# Antibody substitutions at the surface of a HicA toxin

The target was a bacterial HicA family toxin from a type II toxin-antitoxin system.

Target sequence: MTSADRTLAKMRQNPRDWRIDDLKAVADRLGIDWDHSGTSHCVFRHPGASHLSVPAHRPILPIYIRRFLALVDAVTKGAS

Starting antibody Fv, numbered sequentially along each chain: VH: QVQLVQSGAEVKKPGASVKVSCKASGYNFLRQEIHWVRQAPGQGLEWMGRIIPFLDLAKYAPRLQDRVTMTRDTSTSTVYMELSSLRSEDTAVYYCARAKHLGPAYWGQGTTVTVSS VL: DVVMTQSPLSLPVTLGQPASISCKSSQSLTDDNGVAYLNWFQQRPGQSPRRLIYWGSKLDSGVPDRFSGSGSGTDFTLKISRVEAEDVGVYYCMQVYNITSTFGQGTRLEIK

Modelled complex:
Amino acid sequence: MTSADRTLAKMRQNPRDWRIDDLKAVADRLGIDWDHSGTSHCVFRHPGASHLSVPAHRPILPIYIRRFLALVDAVTKGAS
Amino acid sequence: QVQLVQSGAEVKKPGASVKVSCKASGYNFLRQEIHWVRQAPGQGLEWMGRIIPFLDLAKYAPRLQDRVTMTRDTSTSTVYMELSSLRSEDTAVYYCARAKHLGPAYWGQGTTVTVSS
Amino acid sequence: DVVMTQSPLSLPVTLGQPASISCKSSQSLTDDNGVAYLNWFQQRPGQSPRRLIYWGSKLDSGVPDRFSGSGSGTDFTLKISRVEAEDVGVYYCMQVYNITSTFGQGTRLEIK
């Protein structure tokens, strides 16, 4: 089990008190591209999924953690 | 420095299978996707599929979906592409490539697979 | 499948002159933020492909600035401002918008 697996499990259990670097680390493992250059938002992209823009200031609001987890679910669903 | 080193050339008969390896170094293997791309002699590039090594999860080109399997071994930082039921038109150079910004950015040296009776 | 169509398929160019290669897709490759999911590659004779452009217009690391990419939606262009001898090879566009990616058929650039 990697640190990204543990992070995802914790995010699903509790979407509070996460930082943008936590999302970037998970994204890196899953091949989700992120762009945080020069803005207050970080944008996450993966083929076939809608992009997601997340305000990067801490803590990240739980609604954005839930949206990030929905992106992760879209990437990981296997037979799509 | 990112390096992808592929296994050596193969000669196969029609109906056999081939398994090409791609060993990654110079980055965290469980980061970023790996693409597989082939090129028949004198022809263009054909995307075969991609794998997310962290998940051992692959997506394949529809034309090849029934015959191709992509896997990985995390202990050796190696991905594999296996193509079954080989035909003469599968004669090609097979490339692996590490993604950056979703597309294949760092390419292996290629593996020649020749299918002849 | 997203069909990628390149033109011309063969492009003879005089050294020092500009070159332009077109790539058209069967569906839009541009998301709601205006980001194009399109790559350009160069393959020199006997070599592995090399990425030149990502996101439609961003130069990949180490690529000379005489290369540029433009376009959006379904129409994309790769330009070389002044062709050099080492630019001989085949150029490919590739979409990474769909979960299944596709290449164009290639454009062979030759020095005449």
């Amino acid at each position: 089990m990697t640190s990204a697996d543990r992070t995802l499990a914790k995010m699903r259990q509790n979407p509070r008190d996460w930082r943008i670097d936590d999302l970037k680390a998970v994204a890196d493992r899953l091949g989700i591209d992120w762009d945080h250059s020069g803005t207050s938002h970080c944008v996450f992209r993966h083929p076939g999924a809608s992009h997601l823009s997340v305000p990067a200031h801490r803590p990240i609001l739980p609604i954005y953690i839930r949206r990030f987890l929905a992106l992760v679910d879209a990437v990981t669903k296997g037979a799509s | 420095q990112v390096q992808l080193v592929q296994s050596g050339a193969e000669v196969k008969k029609p109906g056999a299978s081939v398994k090409v390896s791609c060993k990654a170094s110079g980055y965290n293997f469980l980061r970023q996707e790996i693409h597989w791309v082939r090129q028949a002699p004198g022809q263009g590039l054909e995307w075969m599929g991609r794998i997310i090594p962290f998940l051992d999860l692959a997506k394949y080109a529809p034309r090849l979906q029934d015959r191709v399997t992509m896997t990985r071994d995390t202990s050796t930082s190696t991905v594999y592409m296996e193509l079954s039921s080989l035909r003469s038109e599968d004669t090609a150079v097979y490339y692996c490539a590490r993604a950056k910004h979703l597309g294949p950015a760092y390419w292996g040296q290629g593996t020649t697979v020749t299918v002849s009776s | 499948d997203v069909v990628m169509t390149q033109s011309p398929l063969s492009l003879p160019v005089t050294l020092g002159q500009p070159a332009s290669i077109s790539c058209k897709s069967s569906q839009s490759l541009t998301d709601d933020n205006g980001v194009a999911y399109l790559n350009w590659f160069q393959q020199r004779p006997g070599q592995s492909p090399r990425r030149l452009i990502y996101w439609g217009s961003k130069l990949d690391s180490g690529v000379p600035d005489r290369f540029s990419g433009s376009g959006s939606g379904t129409d994309f262009t790769l330009k070389i401002s002044r062709v050099e001898a080492e630019d001989v090879g085949v150029y490919y566009c590739m979409q990474v918008y769909n979960i299944t990616s596709t290449f164009g058929q290639g454009t062979r650039l030759e020095i005449k």

Every structure and every effect on binding described here was computed, and none was measured in an experiment.

## The loops around target L30 and P47

The first candidate was VH R50N + VH F54Y. VH R50 rested against target P47, while VH F54 lay across target T2, A4, D5, R29 and L30. The pair was predicted to destabilize the complex strongly, and the starting design was kept. No reliable binding arrangement emerged, so the effects of shortening the arginine and adding a hydroxyl to the ring could not be traced.

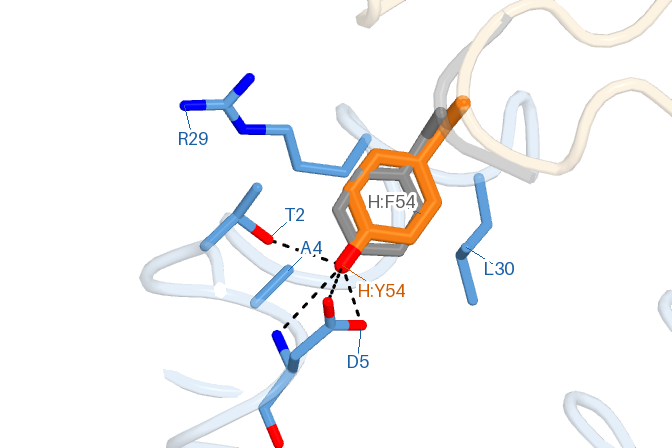
VH F54Y is shown with target T2, A4, D5, R29 and L30, with the old side chain gray, the new one orange and target residues blue. The close-ups each come from a single predicted structure, whose polar contacts are dashed; the text follows the consensus of the predictions, so the two can differ.

VH L30Y + VL I99L altered two peripheral residues, the first grazing target D28 and R29, the second target P47 and G48. This candidate was predicted to destabilize the complex and was dropped. VL L99 packed against target P47, but VH Y30 found no lasting contact. The antibody also sat differently, obscuring each substitution's role.

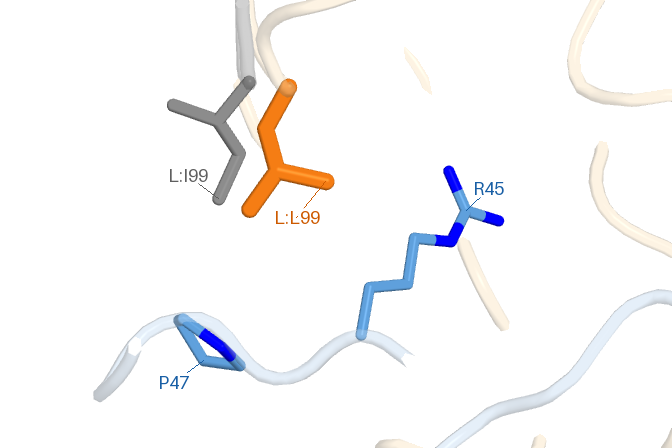
VL I99L is shown near target R45 and P47, with the old binder laid onto the new pose.

## The VL loops at target R45, H51 and G48

VL N33D replaced an asparagine that packed against target H51 and hydrogen-bonded to it. Predicted to stabilize the complex, this became the best design so far. The aspartate preserved both interactions and added a salt bridge to target R45. It probably helped by placing a negative charge beside the arginine with almost no change in shape.

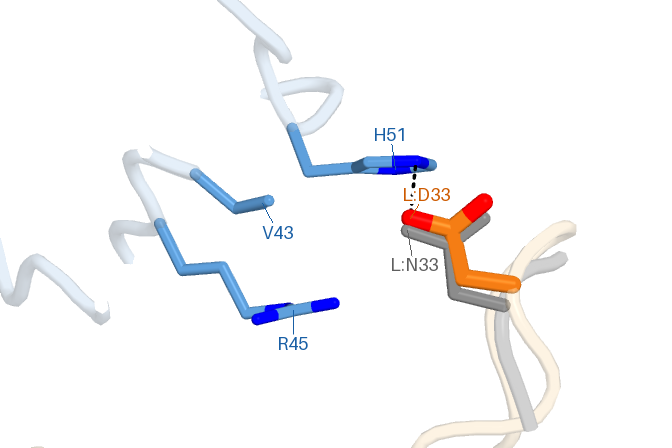
VL N33D is shown beside target V43, R45 and H51.

VL I99Y enlarged a residue that only brushed target P47, G48 and G78. Predicted stability stayed about the same, so isoleucine remained. The tyrosine lay against target G78 and hydrogen-bonded to the backbone of target G78 and A79. VH K59 gained contact with target A79, but VH L55 lost target T76, suggesting that gains and losses balanced.

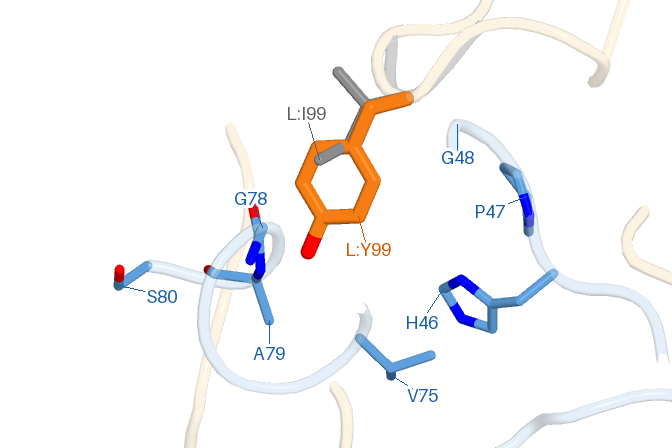
VL I99Y is shown with target residues including P47, G48, G78 and A79.

In VL Y37D + VL N98M, the outgoing tyrosine had packed against target R45 and hydrogen-bonded to it, whereas the asparagine had scarcely reached target P47 and G48. The prediction was a large destabilization, and neither substitution was kept. The complex could not be modelled with confidence. A short aspartate may have been a poor replacement for the ring despite its complementary charge, although the methionine could also have contributed.

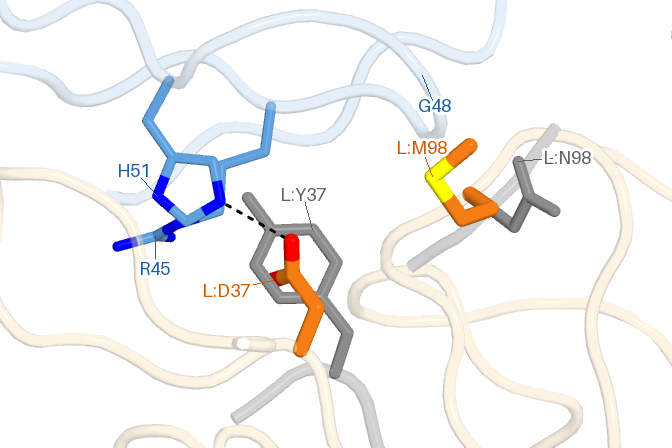
VL Y37D + VL N98M is shown with target R45, G48 and H51.

## The region around target D33 and H46

VH L102I + VL I99Y combined the tyrosine at the lightly engaged VL position with a change to the leucine lying against target D33, R45, H46 and P47. The pair was predicted to destabilize the complex and was set aside. VH I102 kept the same partners, and VL Y99 now bonded to the backbone of target G48 and A74, but VH L55, K59 and H101 lost packing contacts. Because the tyrosine alone had been neutral, isoleucine's branching near the backbone was the likelier cause.

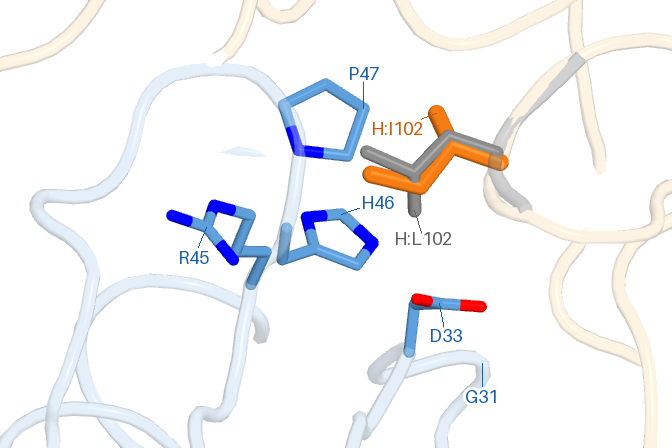
VH L102I is shown among target G31, D33, R45, H46 and P47.

Next came VH E33V + VL N98I. The glutamate touched target G31 and hydrogen-bonded to target H46, and the asparagine skimmed target P47 and G48. Together the substitutions were predicted to stabilize the complex, and both were carried forward. Neither new side chain made much contact. The benefit may have been indirect, since hydrogen bonds appeared from VH H101 to target D33 and from VL D31 to target H51, although some packing was lost elsewhere.

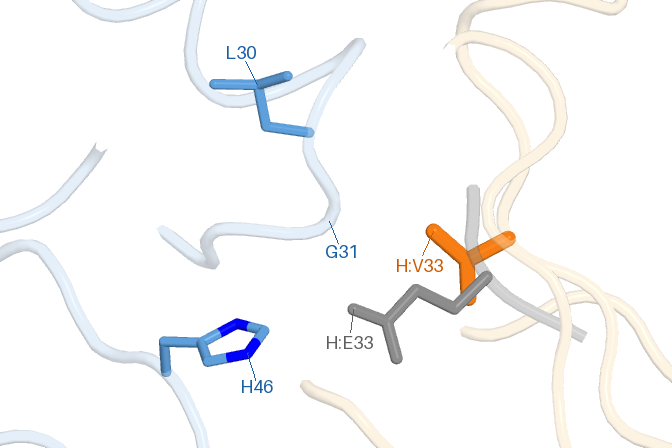
VH E33V is shown near target L30, G31 and H46.

VH H101K exchanged a histidine that met target D33 through packing and hydrogen bonds. The complex was predicted to be about as stable as before, and the best design so far stood. Lysine formed a salt bridge with target D33 and a hydrogen bond to the backbone of target W34, apparently an even trade for the histidine's interactions.

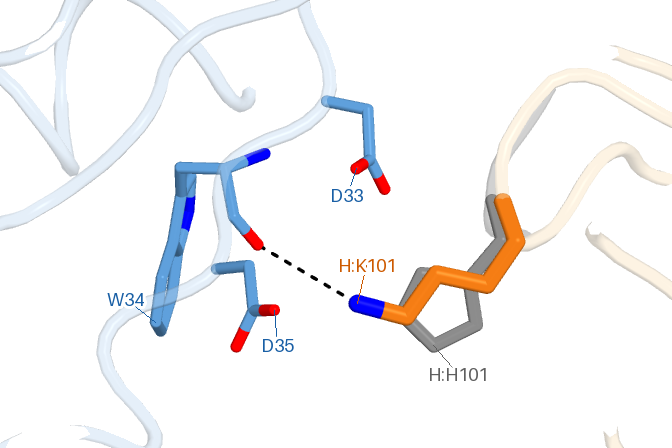
VH H101K is shown with target D33, W34 and D35.

VH H101K + VL I98T again replaced the histidine at target D33, along with an isoleucine at the fringe of target P47 and G48. This combination was predicted to stabilize the complex and was adopted. Lysine again paired with target D33, while threonine remained marginal. Comparison with the preceding candidate pointed to threonine as the useful difference, at least alongside lysine, but its contacts did not explain why.

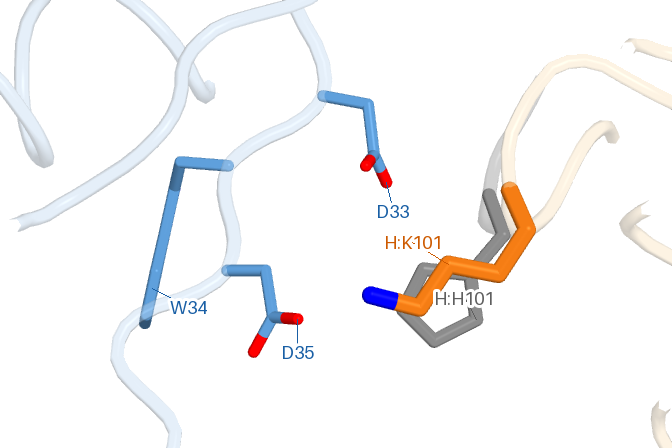
The VH H101K substitution of this pair is shown beside target D33, W34 and D35.

## The loops facing target D28, R29 and R45 to H51

VH L30W + VL V96W put large rings where leucine had grazed target D28 and R29 and valine had grazed target P47. The candidate was predicted to destabilize the complex and went no further. VH W30 stayed peripheral and VL W96 pressed against target P47, but the VH K101 salt bridge and hydrogen bonds from VL D31 and Y37 disappeared. The added bulk may have displaced these polar groups.

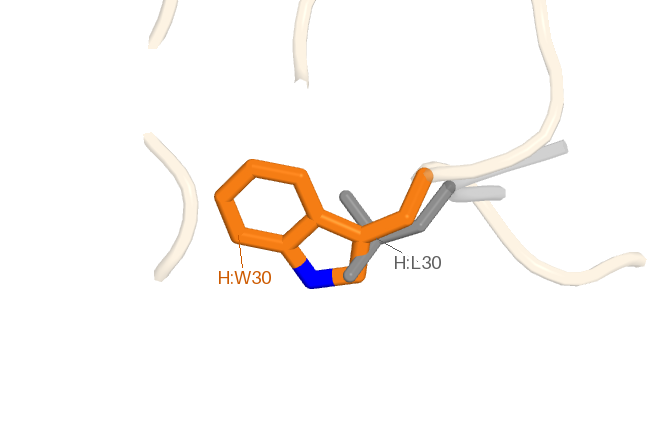
VH L30W is shown with no target residue close enough to be drawn.

VH R31D + VH L102F changed an arginine that touched target D28 close to the positive target R29, and the leucine against target D33, H46 and P47. A strong destabilization was predicted, and the pair was discarded. VH D31 made a salt bridge to target R29 and VH F102 added contact with target R45, but VL Y37 and D31 lost their hydrogen bonds to target R45 and H51, respectively. The larger ring plausibly crowded this network.

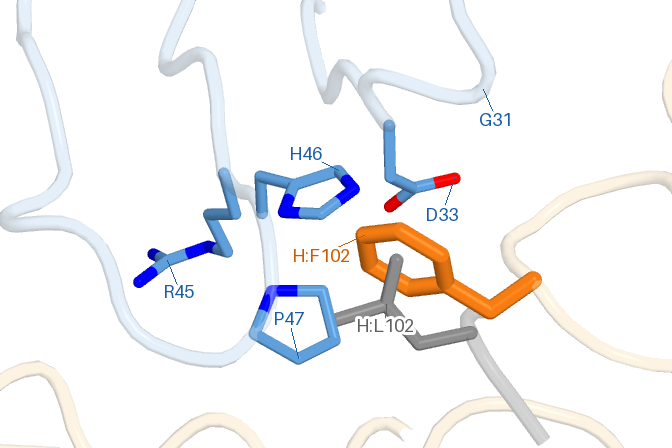
VH L102F is shown among target G31, D33, R45, H46 and P47.

VH R31D + VH V33E replaced the same arginine beside target D28 and R29, together with a valine that hardly reached target G31. The pair was predicted to stabilize the complex and became the best design so far. VH E33 hydrogen-bonded to target H46, and VH Q32 gained a backbone hydrogen bond with target D28. VH D31 turned a likely repulsion from target R29 into a salt bridge, though it sat near the negative target D28. Either substitution could have supplied the gain.

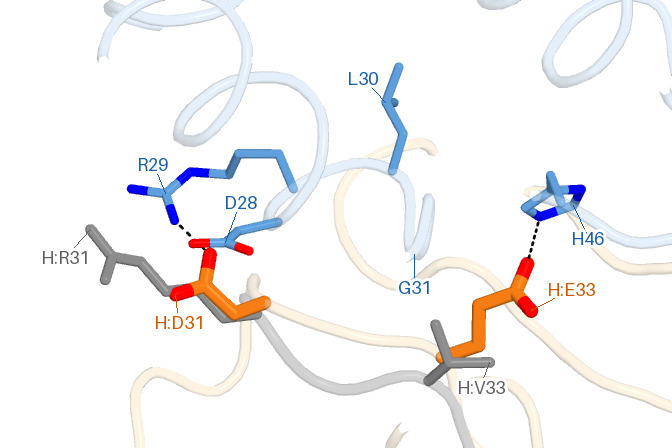
VH R31D + VH V33E is shown with target D28, R29, L30, G31 and H46.

VH E33S shortened the side chain bonded to target H46. It left predicted stability essentially unchanged, and glutamate was retained. Serine only brushed target G31, so the hydrogen bond seemed dispensable, perhaps because it barely repaid the cost of removing water from the glutamate.

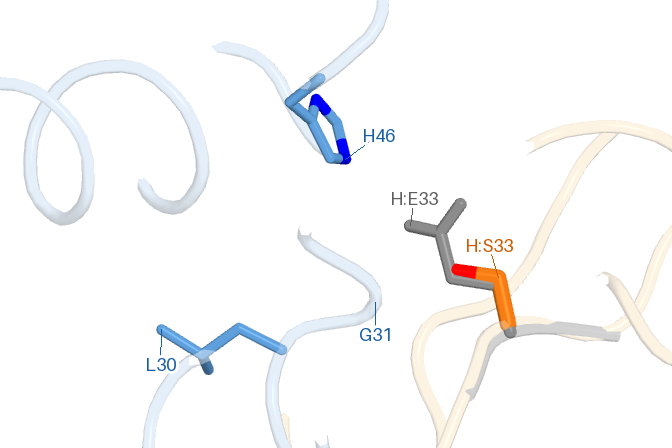
VH E33S is shown near target L30, G31 and H46.

VH N28T + VH D31S removed an asparagine at the edge of target R29 and the aspartate that paired with that arginine and touched target D28. These substitutions were predicted to destabilize the complex and were not kept. Threonine had no persistent contact, serine made only glancing ones, and VH L30 no longer packed against target R29. Thinner coverage of this target helix was a plausible cause.

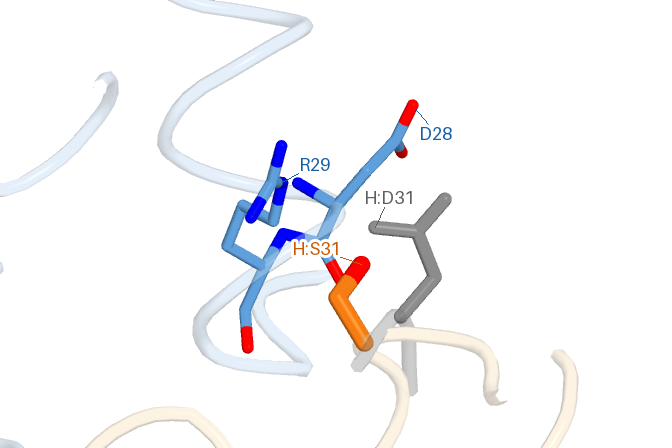
VH D31S is shown beside target D28 and R29.

VL D33Q + VL V96W changed the aspartate that engaged target R45 and H51, and the valine just within reach of target P47. The predicted effect was to destabilize the complex, so both residues stayed as they were. Glutamine still touched target H51 but lost the salt bridge and hydrogen bond, while tryptophan lay against target P47. Losing the charge probably mattered, although VL W96 had now appeared in two unfavorable pairs.

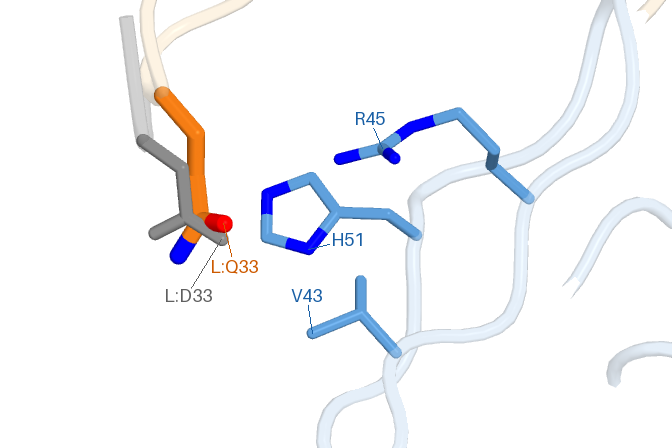
VL D33Q is shown with target V43, R45 and H51.

VH D31H replaced the aspartate that lay against target D28 and formed a salt bridge with target R29. It was predicted neither to stabilize nor to destabilize the complex appreciably, and aspartate stayed. Histidine packed against both target residues, suggesting that broader contact, without a negative charge beside target D28, could stand in for the salt bridge.

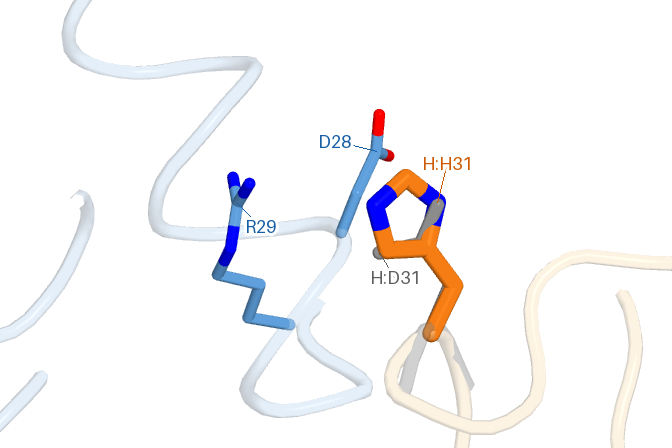
VH D31H is shown beside target D28 and R29.

## The whole interface

The best design overall carried VH R31D + VH H101K + VL N33D + VL N98T. Relative to the start, these substitutions were predicted to stabilize the complex greatly, and the interface was modelled with confidence.

Final design: VH: QVQLVQSGAEVKKPGASVKVSCKASGYNFLDQEIHWVRQAPGQGLEWMGRIIPFLDLAKYAPRLQDRVTMTRDTSTSTVYMELSSLRSEDTAVYYCARAKKLGPAYWGQGTTVTVSS VL: DVVMTQSPLSLPVTLGQPASISCKSSQSLTDDDGVAYLNWFQQRPGQSPRRLIYWGSKLDSGVPDRFSGSGSGTDFTLKISRVEAEDVGVYYCMQVYTITSTFGQGTRLEIK

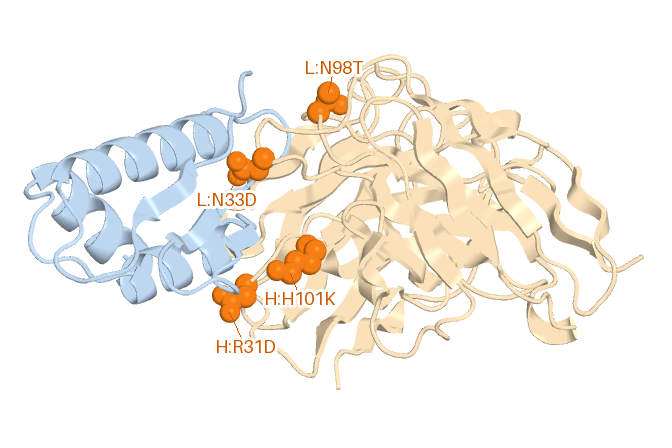
The whole final complex is shown with the target pale blue, the binder pale orange and the side chains that differ from the start as orange spheres.

The predictions favored acidic side chains at VL 31 and 33 facing target R45 and H51, with VL Y37 lying against the arginine. VL D33 had the clearest individual support. Target D33 accepted lysine or histidine at VH 101, and threonine was preferred to isoleucine at VL 98 when lysine was present. Beside target D28 and R29, aspartate or histidine suited VH 31, while VH 33 tolerated glutamate or serine.

Hydrophobic packing came from VH I52, F54, L55 and L57 around target L30 and T76, and from VH L102 against target H46 and P47. The features to avoid were inferred from paired substitutions and were therefore less certain. The predictions disfavored isoleucine or phenylalanine at VH 102, large aromatics at VH 30 or VL 96, serine at VH 31, VH R50N + VH F54Y, and the loss of either the VL Y37 ring or the VL D33 charge.